Designing an antibody against an acyl carrier protein

The target is an acyl carrier protein from Rhizosoleniaceae: MSLILQEVQEILSYQFSLKKTEIQPETKFELELGADSRDLLELMAAFEITFDIEIEYEDVVHIITVQDAIDYIEKKKIARDDLYKNLG

The starting antibody Fv, with its heavy chain (HC) and light chain (LC) each numbered sequentially: VH: QVQLVQSGAEVKKPGASVKLSCKASGFRFSMSIISWVRQAPGQGLEWMGEIVPLFDTLNYAQKFQGRVTITADTSTSTAYMELSSLRSEDTAVYYCARTSNRVVVSGGPYTTSGHTSWGQGTLVTVSS VL: DIQMTQSPSSLSASVGDKVTITCHASQGRKSRSAWYQQKPGKAPKPLIYAASILHSGVPSRFSGGGSGADYTLTISSLQPEDFATYYCQQAHGTTTTFGQGTKVEIK

Predicted starting complex, target first:
């Protein structure tokens, strides 16, 4: 979890020109960082590449805070790892 | 592989409306930005607006606000643009274009990358 | 809205010449900067995105640079197929704008 937070902080620090310490689990992408639709698409793409996951479009509307993103990424990494165990 | 196939040419009278379609294939339509851009004869490119289907977000150029309506149907992967109250200066080739975002990380700060593809264009002629 | 100034409006050059086109945008981000090539009767073709990253299939003689307000497109050694009109594009907030275009002609 803290490793996922560190990577998410790196991505957001770059995207919004913020210090990593200004980005907390409670931080809201739209209301506090001012993310628009293009920013959100860019963030989702960055998360997919960085964490080697596939983000479902119907799930994106529930990702409001940094913590929401961390929880979602963790869930998708676990599902990916379980799939890899079954493929060998 | 990525394709944007637009509806055919239109001839309209002043005061009419036109609705153009843009059928997408070969990419995640809902995760893309679909833009409409026009080009009058001998002129440059003019951005009209865009839709982000995932969020149903619409942005219009100020010049077209009130006359343009952009929609998308995710079940058919088709975007539409309707322009009302047509004038002769609306005679142009109308393009749809898509951008999807992809991050390229190369050992430092990540960079956002996009893939932009254009439809073939649709000529709309407005004459009396 | 974004104010865009693309320079020059046209230029004449010979095969093998180095060509530089500039674009000044009143607002923008490098991640939102792009360049397009257009030939008569054809849709625009993407060249550069994110200011400096070549689109797939674009020859390495094309390069881009810049950040903030100022962006460049460079063709290091002009080829016969490069005679076309070039457009910069910038996006900021909810607004996207194209430069007015640069026509590159045979000298």

All structures and binding outcomes here are computed predictions rather than measurements.

HC Thr112, in CDR-H3, has no regular contact with the target. Does HC Thr112Ala improve on the starting design? No, predicted binding is on a par, and the swap is not kept. Alanine finds no partner either, so the threonine probably contributes little in this setting.

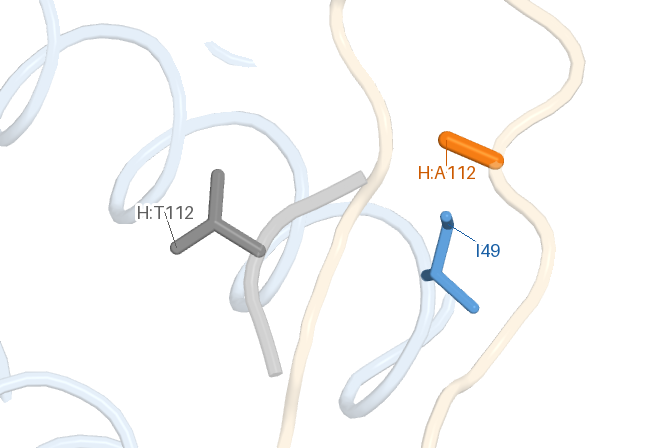
HC Thr112Ala near target Ile49, with the old binder laid onto the new pose, the old side chain gray, the new one orange and the target blue. Dashes in these pictures mark polar contacts in a single prediction; only those that persist from model to model count as bonds in the text.

HC Pro109 and Tyr110 in CDR-H3 have no lasting partners, while LC Arg29 in CDR-L1 forms a salt bridge with target Asp39 and a hydrogen bond to the target Gln15 backbone. What is the combined effect of HC Pro109Leu, HC Tyr110Phe and LC Arg29Ile? Negative for predicted binding, so all are dropped. The mutant cannot be placed reliably on the target, and no single swap can be blamed.

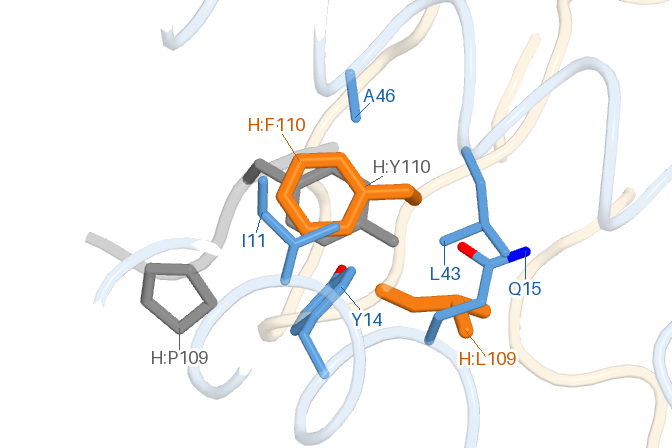
HC Tyr110Phe and Pro109Leu, laid onto the earlier pose, near target Tyr14, Gln15 and Ala46.

HC Thr57, in CDR-H2, rests against target Ser37 and hydrogen bonds to it. What is the verdict on HC Thr57His? Unfavourable, with weaker predicted binding, so threonine stays. The new pose is uncertain, but a bulky ring may be unable to reproduce the close fit of the small hydroxyl side chain.

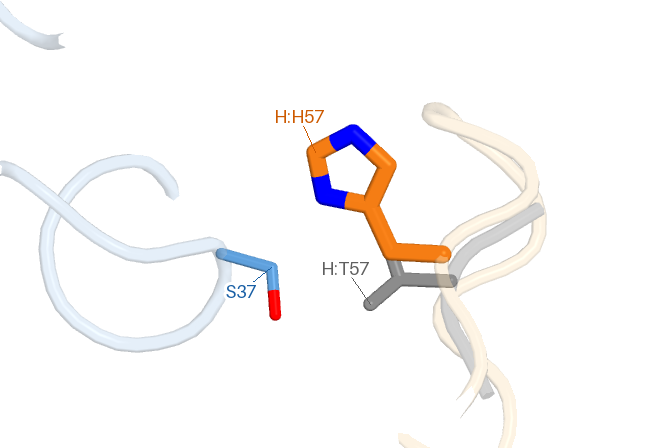
HC Thr57His beside target Ser37.

HC Phe55 in CDR-H2 lies against target Ser37, Leu40, Leu41 and Val60. LC Arg32 in CDR-L1 forms salt bridges with target Asp36, Asp39 and Glu42 while touching the like-charged target Arg38, and HC Tyr110 is unengaged. Is binding lower or higher after HC Phe55Gln, HC Tyr110Glu and LC Arg32Ser? Far lower, in the prediction, and the starting design stands. No dependable pose emerges. Losing an aromatic ring over a hydrophobic patch could hurt, as could extra negative charge near an acidic surface, but these effects are not separated.

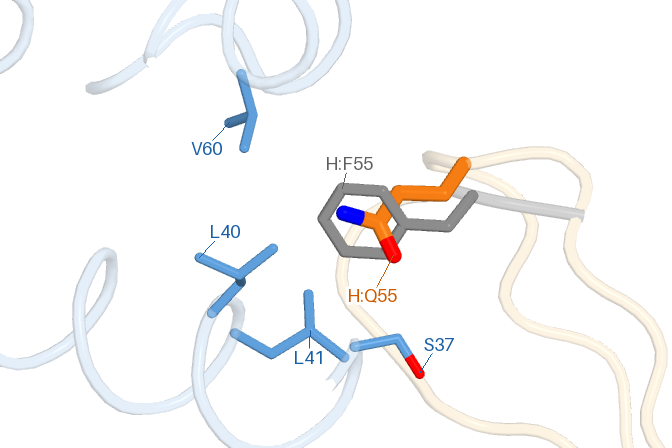
HC Phe55Gln with target Ser37, Leu40, Leu41 and Val60.

HC Leu54, in CDR-H2, touches target Tyr57 and Val60. What does HC Leu54Tyr do to affinity? It is predicted to lower it, and leucine is retained. The mutant's placement is unresolved, though the longer, polar-tipped ring may fit this hydrophobic spot poorly.

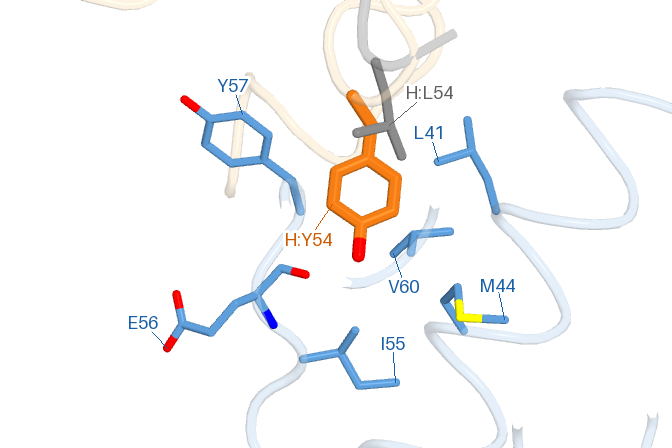
HC Leu54Tyr with target Leu41, Met44, Tyr57 and Val60.

HC Val52, also in CDR-H2, sits against target Ser37 and Leu41. Is HC Val52Tyr positive, negative or null for predicted affinity? Negative, most likely, and it is set aside. There is no trustworthy pose to inspect, but tyrosine is plausibly too large for the space against this helix.

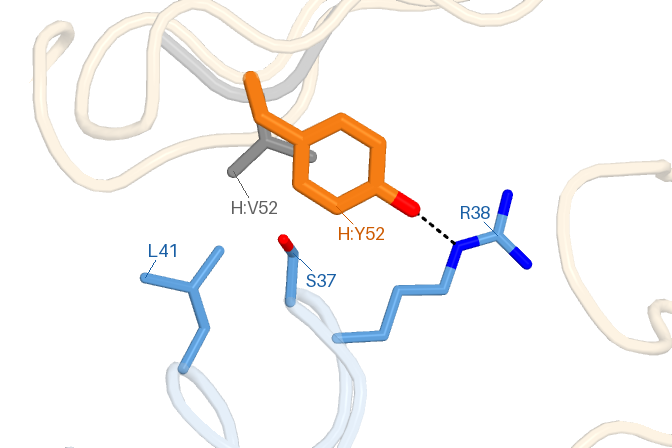
HC Val52Tyr with target Ser37, Arg38 and Leu41.

HC Val103, in CDR-H3, leans on target Ala45 and Ala46. Does HC Val103Ile improve binding? No, predicted binding is about level, so the starting design remains the best design so far. Isoleucine only grazes target Ala46, suggesting that its extra carbon finds nothing useful to cover.

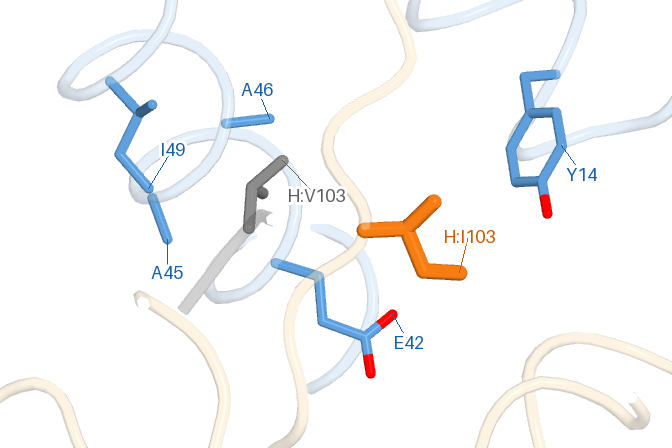
HC Val103Ile with target Glu42, Ala45, Ala46 and Ile49.

HC Ser30 in CDR-H1 touches target Tyr57, HC Val52 meets target Ser37 and Leu41, and HC Val103 meets target Ala45 and Ala46. What is the effect of HC Ser30Ile, Val52Ile and Val103Glu together? Strongly positive for predicted binding, and this becomes the best design so far. HC Ile30 stays against target Tyr57, HC Ile52 adds target Arg38 to the valine's partners, and HC Glu103 makes no sustained contact. Fuller hydrophobic packing by the isoleucines is a reasonable explanation, although the credit belongs to the set.

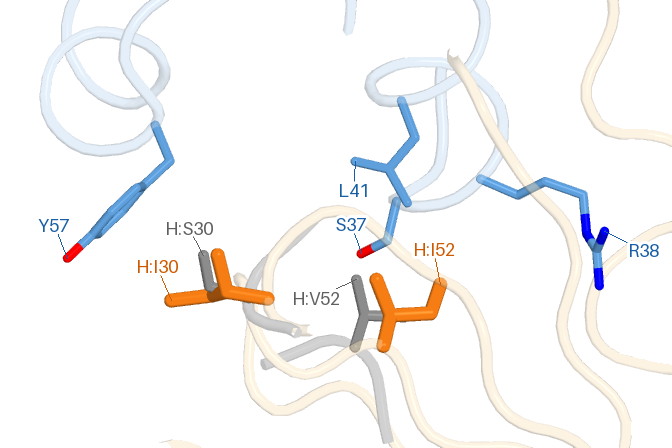
HC Val52Ile and Ser30Ile with target Ser37, Arg38, Leu41 and Tyr57.

LC Arg32 still pairs with target Asp36, Asp39 and Glu42, close against target Arg38. What is the verdict on LC Arg32Gly? Neutral: predicted binding is essentially unchanged, and arginine stays. Glycine loses those contacts, and LC Arg29 loses its hydrogen bond to target Gln15. The salt bridges may be worth little once the cost of shedding water and the repulsion from target Arg38 are paid.

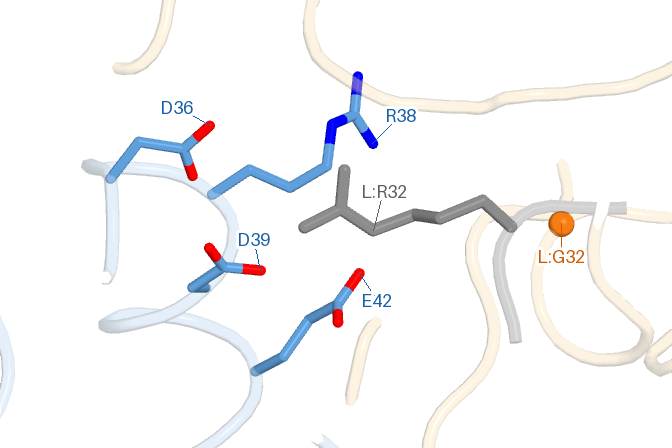
LC Arg32Gly with target Asp36, Arg38, Asp39 and Glu42.

In CDR-H3, HC Arg102 brushes target Ala45 and Ile49 and HC Val104 has no regular partner, while LC Arg29 holds target Gln15 and Asp39. Is binding lower or higher after HC Arg102Tyr, HC Val104Lys and LC Arg29Ile? Neither; it is computed to be much the same, and none is kept. The pose shifts, with HC Tyr102 lying on target Glu42, Ala45 and Ala46 and the other new residues unengaged. LC Arg32 parts from target Asp36 and Arg38, so gains and losses may cancel.

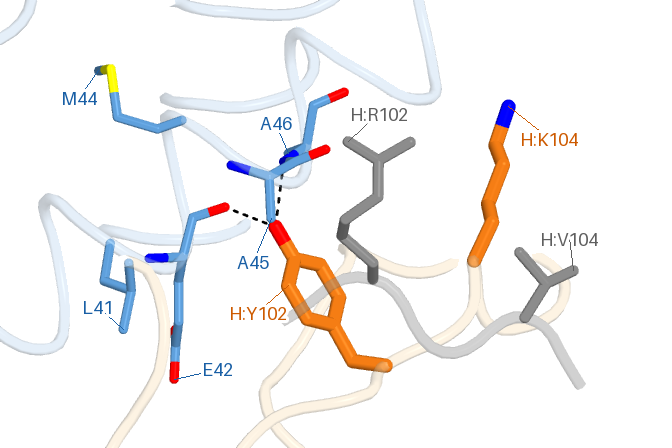
HC Arg102Tyr and Val104Lys near target Glu42, Ala45 and Ala46, with the old binder laid onto the new pose.

HC Ile30 contacts target Tyr57. In CDR-H3, HC Ser106 is free and HC Pro109 now rests on target Tyr14. What do HC Ile30Ser, Ser106Gly and Pro109Ile do to affinity? They lower it, as modelled, and are discarded. HC Ser30 still meets target Tyr57, HC Gly106 skims target Tyr14, and HC Ile109 covers target Tyr14 and Gln15. However, HC Ile52 loses target Arg38 and LC Arg29 loses its bond to target Gln15. The smaller side chain at HC 30 or a looser CDR-H3 could be responsible.

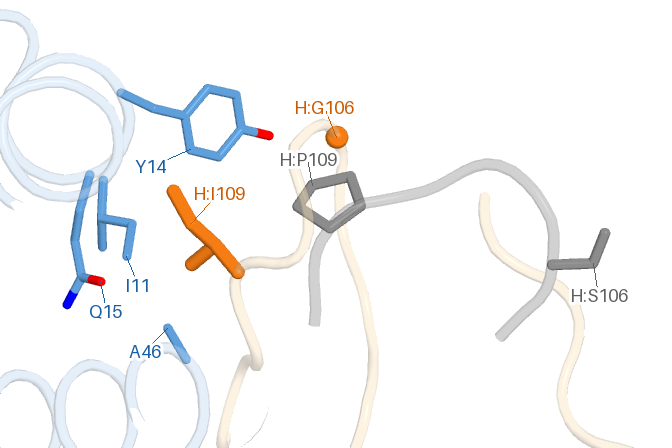
HC Pro109Ile and Ser106Gly with target Ile11, Tyr14, Gln15 and Ala46.

In the best design so far, HC Leu54 still touches target Tyr57 and Val60. On this background, is HC Leu54Tyr positive, negative or null for predicted affinity? Negative, most likely, so leucine stays again. Tyrosine keeps those partners and hydrogen bonds to the target Tyr57 backbone, but HC Phe55 loses target Val60. The new bond apparently fails to repay the disturbance to its neighbour.

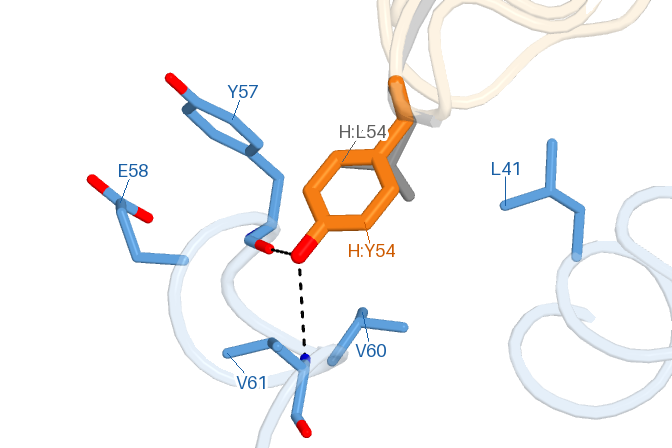
HC Leu54Tyr with target Leu41, Tyr57, Val60 and Val61.

HC Pro53, in CDR-H2, makes no consistent target contact. Does HC Pro53Ile improve binding? Yes, predicted binding improves, and the swap is carried forward. Isoleucine itself only brushes target Tyr57, but in CDR-H1, HC Arg28 gains contact with target Glu54 and HC Met31 trades target Tyr57 for Met44 and Ala45. The benefit may be indirect, with the replacement of a rigid proline letting the neighbouring loops settle differently.

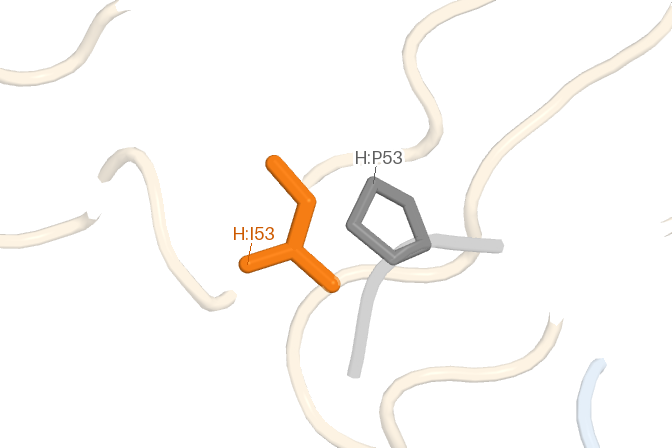
HC Pro53Ile, with no target residue near enough to be drawn.

HC Asn101, in CDR-H3, lies against target Leu41, Glu42 and Ala45. What is the effect of HC Asn101Val? Positive for predicted binding, and it joins the best design so far. Valine keeps the same partners, while HC Tyr110 gains packing against target Gln15 and HC Thr112 gains hydrogen bonds to target Arg38. A nonpolar side chain probably suits the leucine and alanine better than an amide, and may help position the rest of the loop.

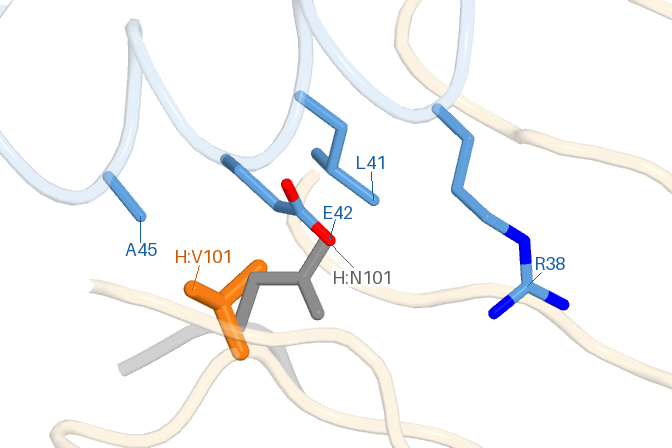
HC Asn101Val with target Arg38, Leu41, Glu42 and Ala45.

HC Thr112 now nestles against target Arg38 and Glu42, hydrogen bonding to them through side chain and backbone. What is the verdict on HC Thr112Ile? Neutral, with predicted binding unchanged, so threonine remains. Isoleucine retains the packing and the backbone bond to target Glu42. LC Gly93, Thr95 and Thr96 take up hydrogen bonds to target Arg38, perhaps offsetting the lost bonds and some lost packing elsewhere on target Arg38 and Leu41.

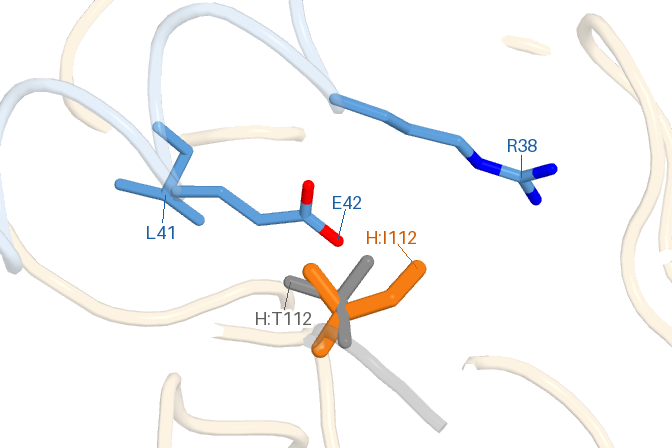
HC Thr112Ile with target Arg38, Leu41 and Glu42.

HC Asp56, in CDR-H2, touches target Tyr57 and hydrogen bonds to it. Is binding lower or higher after HC Asp56Val? Neither, by prediction, and the swap is not adopted. Valine scarcely reaches the tyrosine, which suggests that the aspartate's bond offers little advantage over bonding to water.

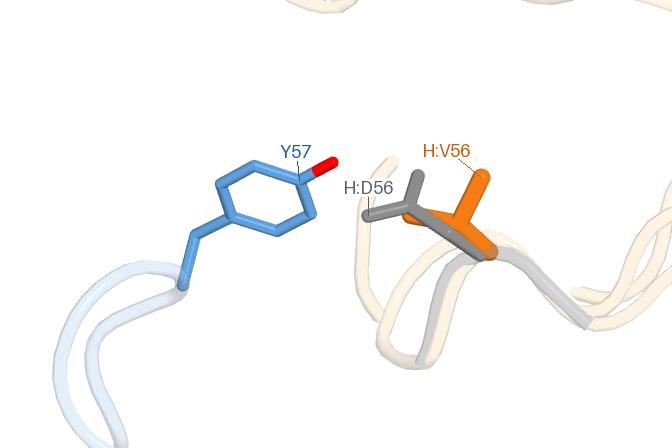
HC Asp56Val beside target Tyr57.

HC Ile30 continues to rest on target Tyr57. What does HC Ile30Tyr do to affinity? It leaves predicted affinity about the same, and isoleucine is kept. Tyrosine preserves the packing and bonds to the target Ile55 backbone, while HC Arg28 gives up its own bond there and forms a salt bridge with target Glu54. HC Asp56 also loses its packing on target Tyr57. This looks like an even exchange.

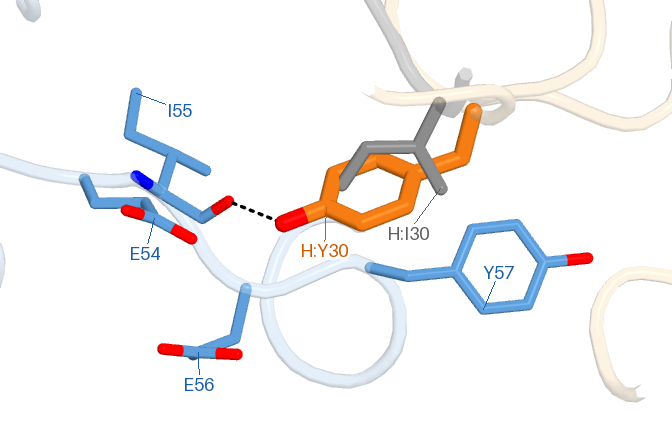
HC Ile30Tyr with target Glu54, Ile55, Glu56 and Tyr57.

HC Ile52 fits against target Ser37, Arg38 and Leu41. Is HC Ile52Ser positive, negative or null for predicted affinity? Negative, most likely, and it is rejected. Serine makes only glancing contact with target Leu41, HC Thr57 loses its bond to target Ser37, and HC Arg28 slips off target Glu54. New contacts from HC Phe55 to target Met44 and LC Arg32 to target Asp36 do not appear to compensate. Serine probably underfills a space that tyrosine overfills.

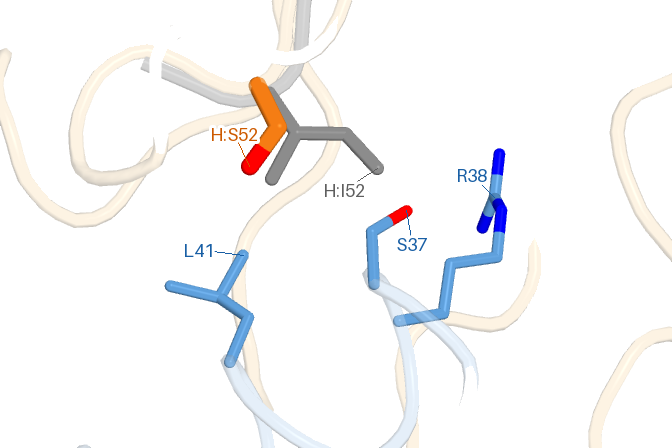
HC Ile52Ser with target Ser37, Arg38 and Leu41.

The best design overall carries HC Ser30Ile, Val52Ile, Pro53Ile, Asn101Val and Val103Glu, and is predicted to bind far better than the start, with a confidently modelled interface: VH: QVQLVQSGAEVKKPGASVKLSCKASGFRFIMSIISWVRQAPGQGLEWMGEIIILFDTLNYAQKFQGRVTITADTSTSTAYMELSSLRSEDTAVYYCARTSVREVVSGGPYTTSGHTSWGQGTLVTVSS VL: DIQMTQSPSSLSASVGDKVTITCHASQGRKSRSAWYQQKPGKAPKPLIYAASILHSGVPSRFSGGGSGADYTLTISSLQPEDFATYYCQQAHGTTTTFGQGTKVEIK

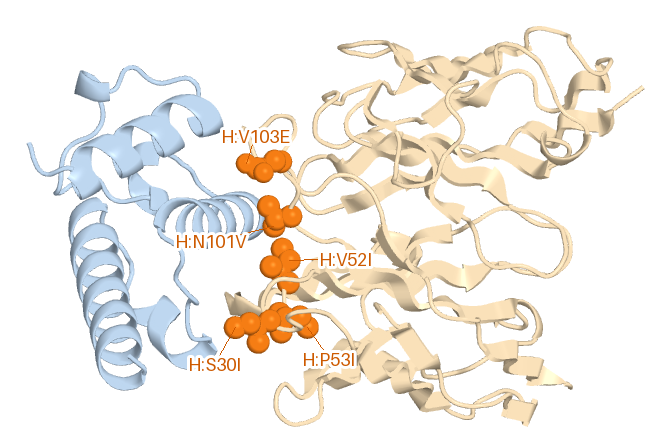
The final complex, with the target pale blue, the binder pale orange and the side chains that differ from the start as orange spheres.

The predictions favour a binder that covers the target's helical surface around Leu41, Met44, Ala45, Tyr57 and Val60 with closely fitting hydrophobic side chains. Medium-sized aliphatic residues suit the centre: isoleucine at HC 52, leucine at HC 54 and valine at HC 101, with isoleucine at HC 53 apparently helping indirectly. HC Met31 and Phe55 extend this patch, though neither is tested alone. At HC 30, isoleucine and tyrosine serve about equally against target Tyr57.

Around that patch, the favoured design keeps a small hydroxyl side chain at HC 57 for target Ser37, along with untested salt bridges from HC Glu50 to target Arg38 and HC Arg28 to target Glu48. The polar side chains at LC 32, HC 56 and HC 112 can each be replaced with little predicted cost. The swaps to avoid are tyrosine or serine at HC 52, tyrosine at HC 54 and histidine at HC 57. On this target, the predictions reward a snug central fit more reliably than extra hydrogen bonds or salt bridges.